# Reading the interface of a minibinder against PurS

The target was PurS, a subunit of phosphoribosylformylglycinamidine synthase from an unclassified Synechococcus.

Target sequence: MPRYQARVLVNLRSSVLDPAGEATRSAAFRLGVDGVSKLRIGKAVELELEAPDEDEARRRLELLSDRLLANPVIENWTLELQQA

Starting minibinder, 94 residues: SEYDERILRNLLAKVIATRKEVKALIEAGTKFTGVLQMLYNDISALKDRVIYVMEHADELSEDVYQENISLDIGAFKNRLEKFKLVLDIMAANQ

This is the structural model for those sequences.
């Protein structure tokens, strides 16, 4: 069965407040790194799976991304998929 | 407003209670600890979001404040649905 490598990038939607990003920007300022006007934090999820074809691999990864990896109310995700 | 502040306080209480429930399941040593840890981290981040909105209420524009109250309510409902799914899977595998 073909093996696929995937990367799912999960980010807060642009209109959603990011308290962790604001806290990190504040810490950067205290370290002497000023001029950071915008700092946003996200997740990168890397995985491998076996599937009969790329269409099925994509379908399963989209389901996983939408239901488990991301909170679709406040986050979006992008998927990079390639056959290993 | 007083109404919005009450909504946020009630939401925060529910988020904290749910976070505690998930932590107790992790400490009980189930084989589903990995997914429960991910859920715990997500709910912890949501707790921080709710607190941030409460603490910055006077600084946020009314539109941003109202939008983020609504977003946090919806985000919590989504995490509750995920938690319920995990509990159902655990019960089916007992």
């Amino acid at each position: 069965m073909p093996r696929y490598q995937a990367r799912v990038l999960v980010n807060l939607r642009s209109s959603v407040l990011d308290p962790a990003g604001e806290a990190t920007r504040s810490a950067a300022f205290r370290l002497g790194v000023d001029g950071v006007s915008k700092l946003r934090i996200g997740k990168a999820v890397e995985l491998e799976l076996e599937a009969p074809d790329e269409d099925e691999a994509r379908r399963r990864l989209e389901l996983l991304s939408d239901r488990l990896l991301a909170n679709p109310v406040i986050e979006n995700w992008t998927l990079e998929l390639q056959q290993a | 407003s007083e109404y919005d502040e009450r909504i946020l306080r009630n939401l925060l209480a529910k988020v904290i209670a749910t976070r505690k429930e998930v932590k107790a399941l992790i400490e009980a040593g189930t084989k589903f600890t990995g997914v429960l840890q991910m859920l715990y981290n997500d709910i912890s981040a949501l707790k921080d979001r709710v607190i941030y909105v409460m603490e910055h209420a006077d600084e946020l524009s009314e539109d941003v404040y109202q939008e983020n109250i609504s977003l946090d309510i919806g985000a919590f409902k989504n995490r509750l649905e995920k938690f319920k799914l995990v509990l159902d899977i655990m019960a089916a595998n007992q």

The site on the target comprised loop residues Ser15 to Leu17 and Ala70 to Ile74, helical residues Pro19, Glu22, Arg67 and Leu68, and Lys43 on a strand. The binder faced it with helices 2 and 3 and the loop between them. No binder here was made or tested, so every structure and binding effect is a computed prediction.

## 1. Tyr52→Arg

Tyr52, on binder helix 2, rested against target Leu17 and Pro19. The predicted result of the mutation was a large loss of binding relative to the starting design. No reliable pose emerged. A flexible, charged arginine was probably a poor substitute for a ring covering two nonpolar side chains.

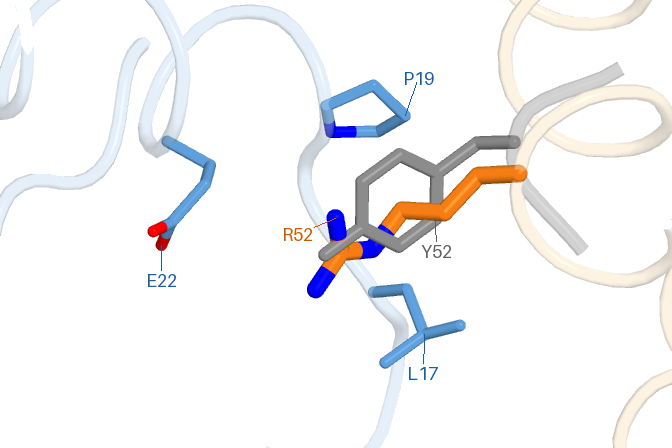
Tyr52→Arg beside target Leu17, Pro19 and Glu22, with the old side chain gray, the new one orange and target residues blue. These views use one predicted model apiece and draw its polar contacts as dashes; only those that persist from model to model count as bonds in the text.

## 2. Ala75→His

Ala75, on binder helix 3, touched target Ile74 and made a backbone hydrogen bond to target Asn71. With histidine there, expected affinity fell below that of the starting design. The complex could not be modelled with confidence. Where the backbone comes this close to the target, there may be little room for a ring.

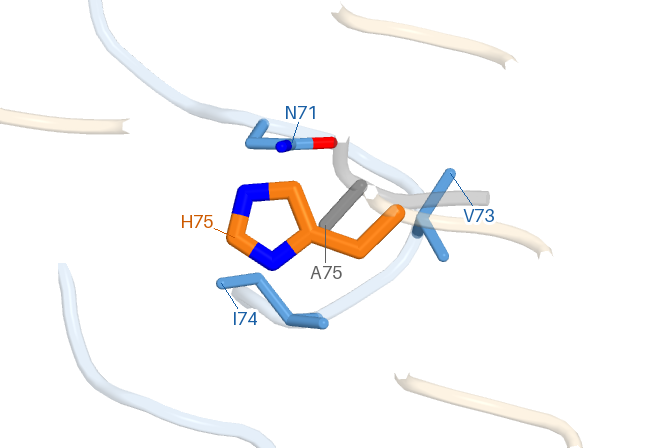
Ala75→His with target Asn71, Val73 and Ile74.

## 3. Lys77→Glu

Lys77, on binder helix 3, had no lasting contact with the target. Benchmarked against the starting design, the variant ranked higher for predicted binding and became the best design so far, so Glu77 was carried forward. The glutamate made no steady contact either, leaving the gain unexplained by contacts. A more negative binder might suit a site bearing Lys43 and Arg67.

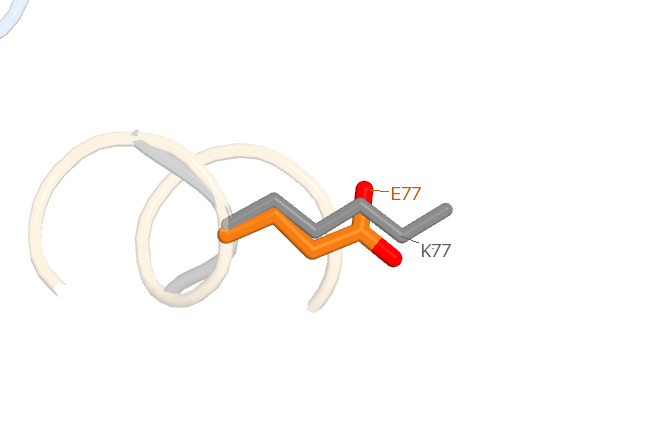
Lys77→Glu, with no target residue near enough to draw.

## 4. Leu60→Thr

Leu60, in the binder's connecting loop, lay against target Leu17. Computed affinity was severely compromised compared with the best design so far, and the binder's placement became uncertain. Threonine is shorter and more polar, and likely could not supply the same hydrophobic cover.

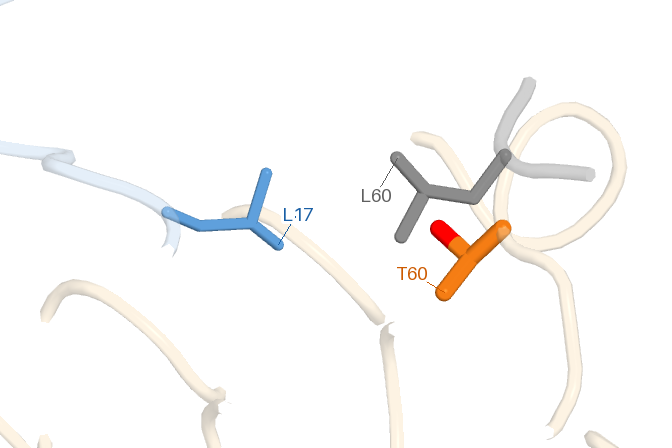
Leu60→Thr near target Leu17, with the variant superimposed on the earlier design's pose.

## 5. Val64→Glu

Val64, on binder helix 3, also touched target Leu17. The prediction was weaker binding than for the best design so far. Glu64 held no steady contact, and binder Asn68 lost its hydrogen bond to the backbone of target Leu17. A carboxylate prefers water to a leucine surface, which may have loosened this corner.

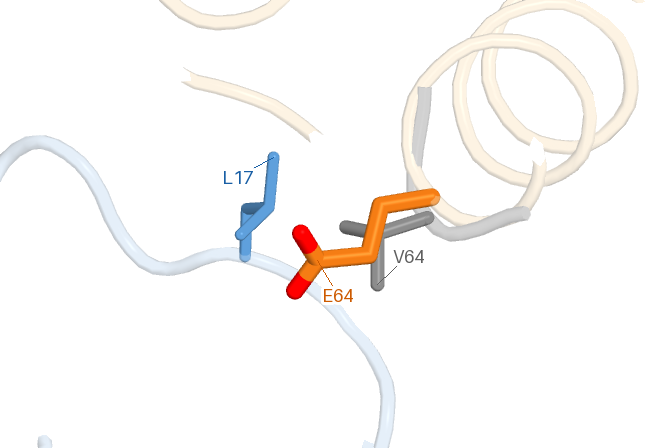
Val64→Glu next to target Leu17.

## 6. Tyr52→His

In the best design so far, binder Tyr52 contacted target Leu17, Pro19 and Glu22. The histidine variant showed a loss in modelled binding. His52 reached only Pro19, and two hydrogen bonds disappeared: binder Asn68 to the backbone of target Leu17, and binder Arg79 to the backbone of target Leu68. Together with the arginine result, this suggested that the position needs a broad, largely nonpolar ring.

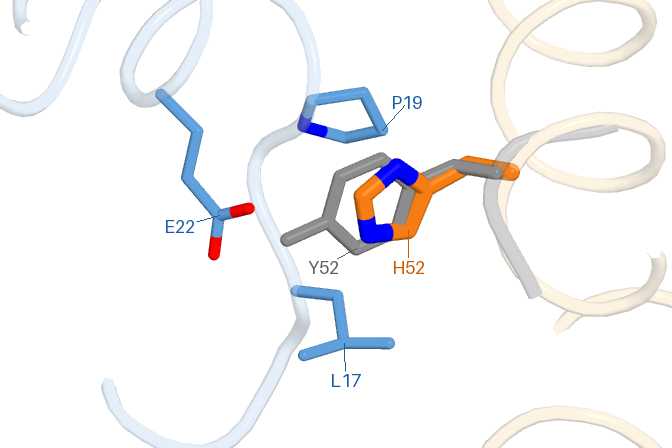
Tyr52→His with target Leu17, Pro19 and Glu22.

## 7. Leu71→Gln

Leu71, on binder helix 3, leaned on target Ile74. After the mutation, predicted affinity dropped far below that of the best design so far, with no dependable pose. Glutamine is roughly leucine's size, so the likely trouble was its polar amide facing a hydrophobic surface.

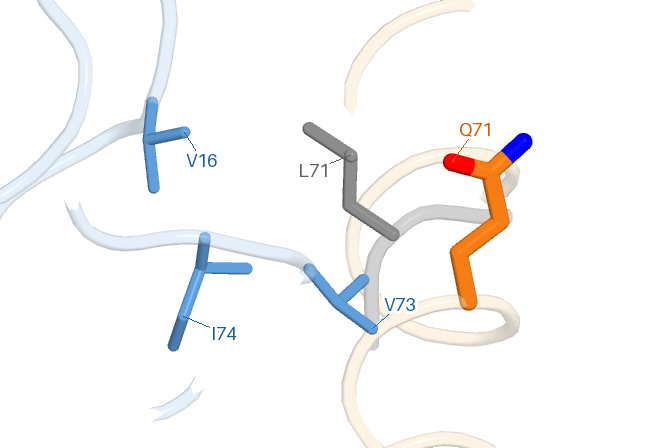
Leu71→Gln near target Val16, Val73 and Ile74, with the variant overlaid on the earlier design's pose.

## 8. Leu71→Phe

The same binder leucine, the partner of target Ile74, was next replaced with an aromatic residue. This variant ranked far below the best design so far for predicted binding. Again no trustworthy pose was found. Hydrophobicity alone was apparently not enough, and the rigid ring may have been too bulky.

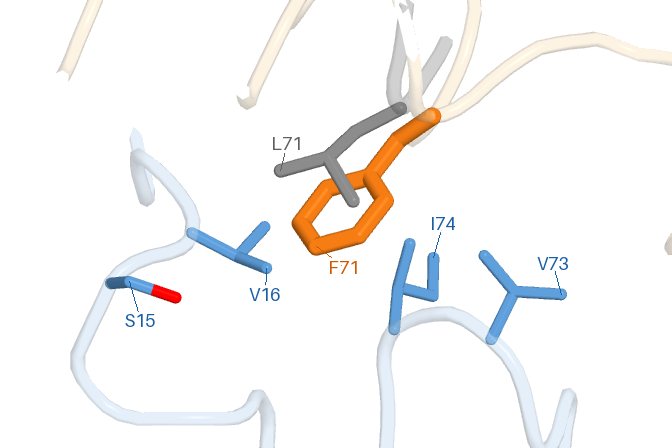
Leu71→Phe among target Ser15, Val16, Val73 and Ile74.

## 9. Gly74→Ile

Gly74, on binder helix 3, only grazed target Val73. Expected affinity with isoleucine was badly compromised relative to the best design so far, and the binding mode was unresolved. Glycine's lack of a side chain probably let the helix sit close to the target loop, whereas a branched residue would push them apart.

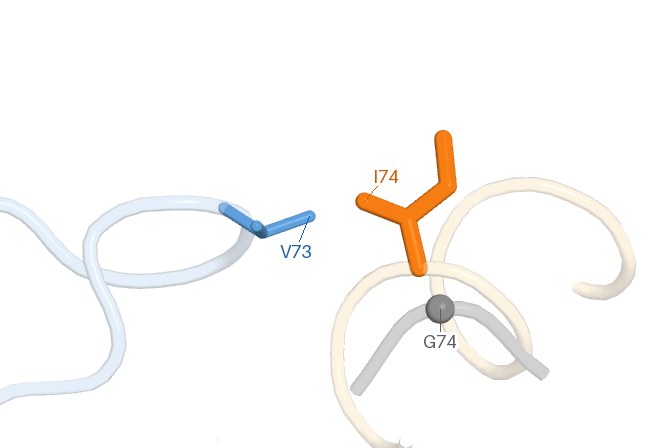
Gly74→Ile opposite target Val73.

## 10. Leu71→Tyr

Here tyrosine replaced the binder leucine that contacted target Ile74. The predicted call was much weaker binding than for the best design so far, without a credible pose. The results for glutamine, phenylalanine and tyrosine all fitted a snug space suited to an aliphatic side chain.

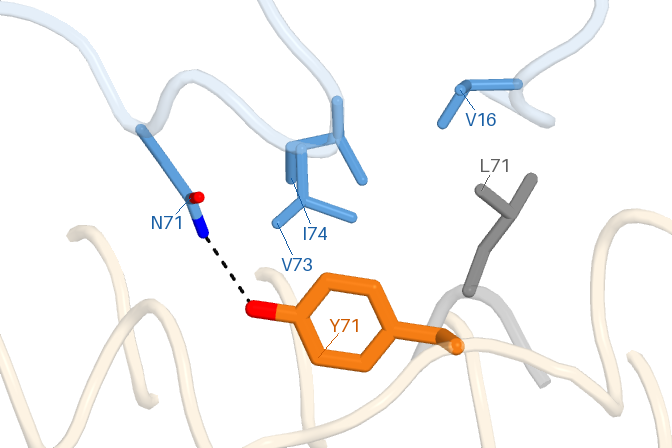
Leu71→Tyr with target Val16, Asn71, Val73 and Ile74.

## 11. Leu60→Glu

This mutation put a charge where binder Leu60 had covered target Leu17. The computed result was a large loss against the best design so far. As with threonine, the binder could not be placed reliably. The two substitutes differed in length and charge, which pointed to lost hydrophobic contact as the shared cause.

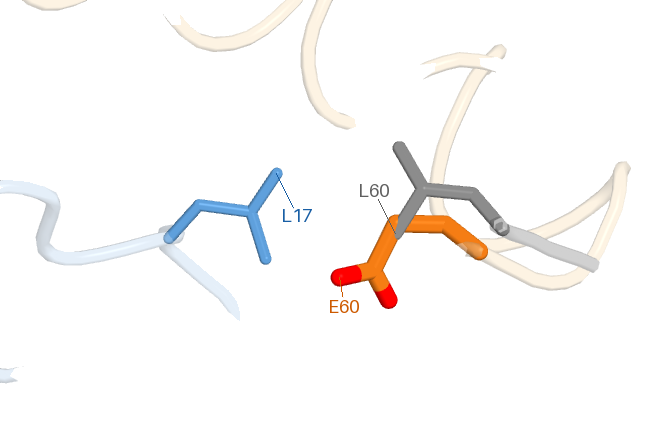
Leu60→Glu beside target Leu17.

## 12. Arg49→Leu

Arg49, on binder helix 2, hydrogen-bonded to the backbone of target Leu17 and lay against target Pro19. With leucine, predicted affinity was lower than for the best design so far.

Leu49 touched both target residues, and binder Asn68 gained a hydrogen bond to the backbone of target Ser15. However, the bond from position 49 was gone, binder Leu71 left target Ile74, and binder Arg79 lost its bond to the backbone of target Leu68. Extra nonpolar contact seemingly could not replace arginine's polar anchor.

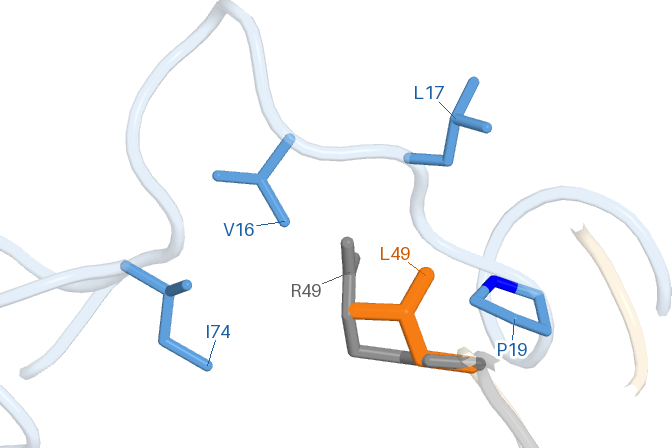
Arg49→Leu with target Val16, Leu17, Pro19 and Ile74.

## 13. Val53→Arg

Val53, on binder helix 2, just brushed target Leu17. Set against the best design so far, the variant ranked much lower for modelled binding.

Arg53 still only brushed Leu17, but binder Val64, Leu71 and Ala75 lost their contacts with target Leu17, Ile74 and Val73, respectively. Binder Arg79 formed a salt bridge with target Glu75 while coming near the like charge of target Lys43. The long, charged side chain may have disturbed how both helices sat.

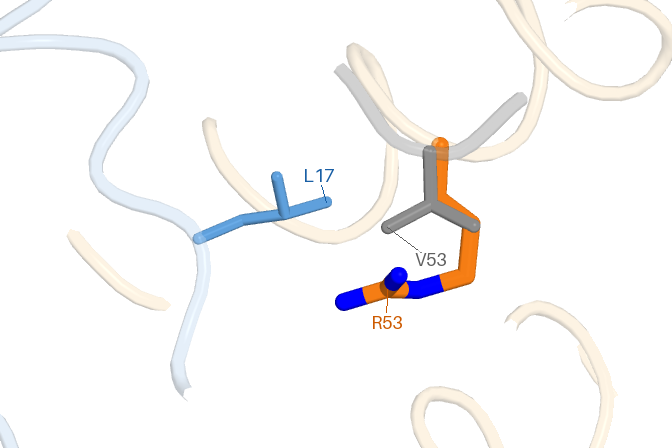
Val53→Arg near target Leu17.

## 14. Arg79→Glu

Arg79, on binder helix 3, touched target Asn71 and hydrogen-bonded to the backbone of target Leu68 and Ala70. Predicted affinity was greatly improved, making this the best design so far, with Glu79 carried forward alongside Glu77.

Glu79 hydrogen-bonded to target Asn71. Binder Lys82 now lay against target Leu68, bonded to the backbone of target Ala70, and was no longer close to the positive charge of target Arg67. Reversing the charge plausibly eased electrostatic crowding and let the lysine settle.

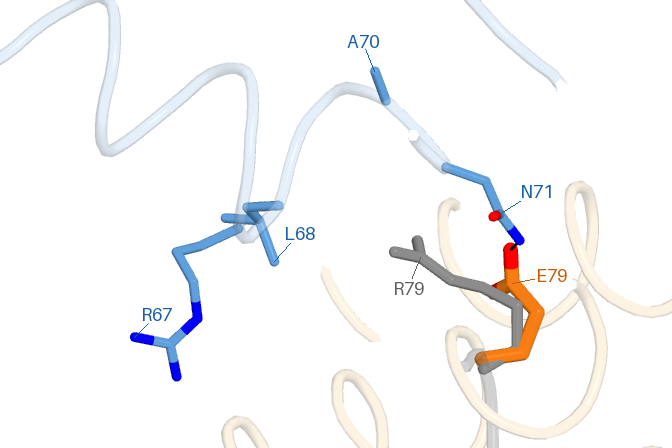
Arg79→Glu with target Arg67, Leu68, Ala70 and Asn71.

## 15. Phe76→His

Phe76, on binder helix 3, made no persistent contact with the target. The mutation was predicted to leave binding about the same, and it was not kept. His76 also stayed clear of the target. Binder Glu67 gained a hydrogen bond to target Ser15 while binder Leu71 lost contact with target Ile74, changes that may have offset each other.

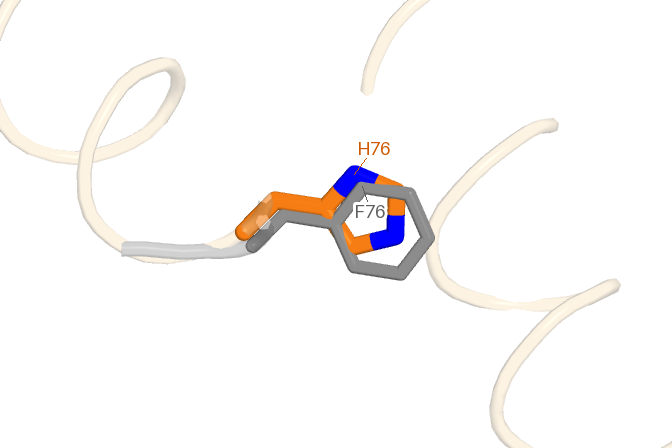
Phe76→His, with no target residue close enough to show.

## 16. Lys82→Tyr

Lys82, on binder helix 3, contacted target Leu68 and hydrogen-bonded to the backbone of target Ala70. The tyrosine variant showed a large loss in computed binding relative to the best design so far.

Tyr82 bonded to the backbone of both residues and touched target Ala70, Asn71 and Pro72, but the pose shifted. Binder Glu79 reached target Ile74, and binder Asp42 came near the like charge of target Glu75. Binder Met38 lost target Leu68, while binder Arg49 lost its bond to target Leu17 and binder Leu60 no longer touched that residue. The ring probably won its local contacts at the expense of the wider interface.

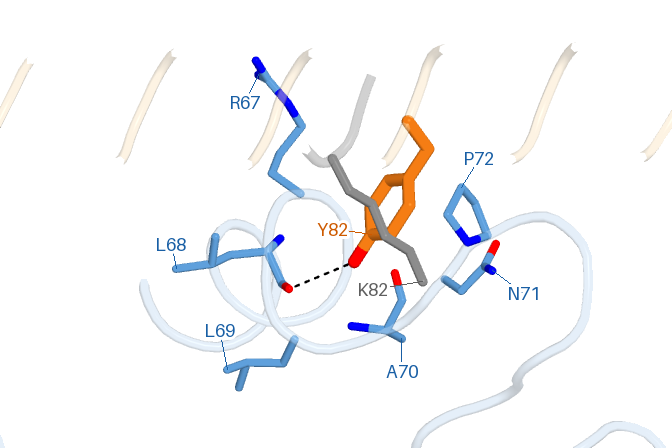
Lys82→Tyr with target Arg67 through Pro72, the old binder superimposed on the new pose.

## What the predictions favor against PurS

The best design overall came from design 14 and carried Lys77→Glu and Arg79→Glu. Its predicted binding was far better than that of the start, and its interface was modelled with confidence.

Final sequence: SEYDERILRNLLAKVIATRKEVKALIEAGTKFTGVLQMLYNDISALKDRVIYVMEHADELSEDVYQENISLDIGAFENELEKFKLVLDIMAANQ

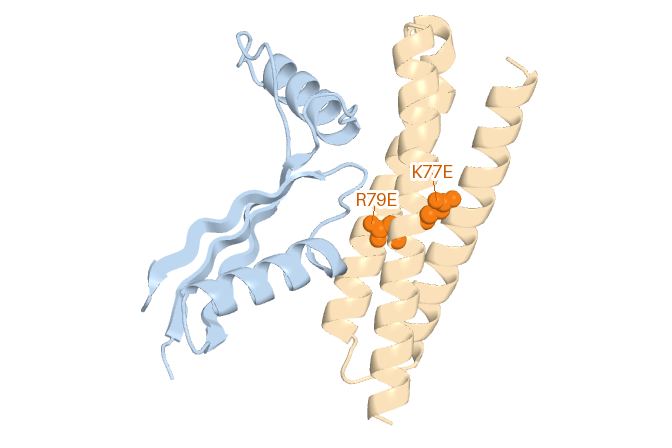
The whole final complex, with the target pale blue, the binder pale orange and side chains that differ from the start as orange spheres.

Around target Leu17 and Pro19, the predictions favored a largely hydrophobic cradle of binder Tyr52, Leu60 and Val64, with Val53 at its edge and Arg49 bonding to the target backbone. Opposite target Val73 and Ile74 they favored a close fit: leucine at binder position 71, and small residues at 74 and 75.

Near target Asn71, they preferred glutamate at binder position 79, with Lys82 reaching target Leu68 and Ala70. Glutamate was also preferred at binder position 77, away from direct contact. Binder Val35 and Met38 on target Leu68, Asn68 on target Leu17, Asn78 on target Asn71, and the salt bridge from Asp42 to target Lys43 completed the interface, though none was mutated.

The predictions argued against polar or charged substitutes in the hydrophobic cradle, a polar residue at binder position 71, added bulk at 71, 74 or 75, and a ring at 82 that gains contacts by displacing the rest of the binder.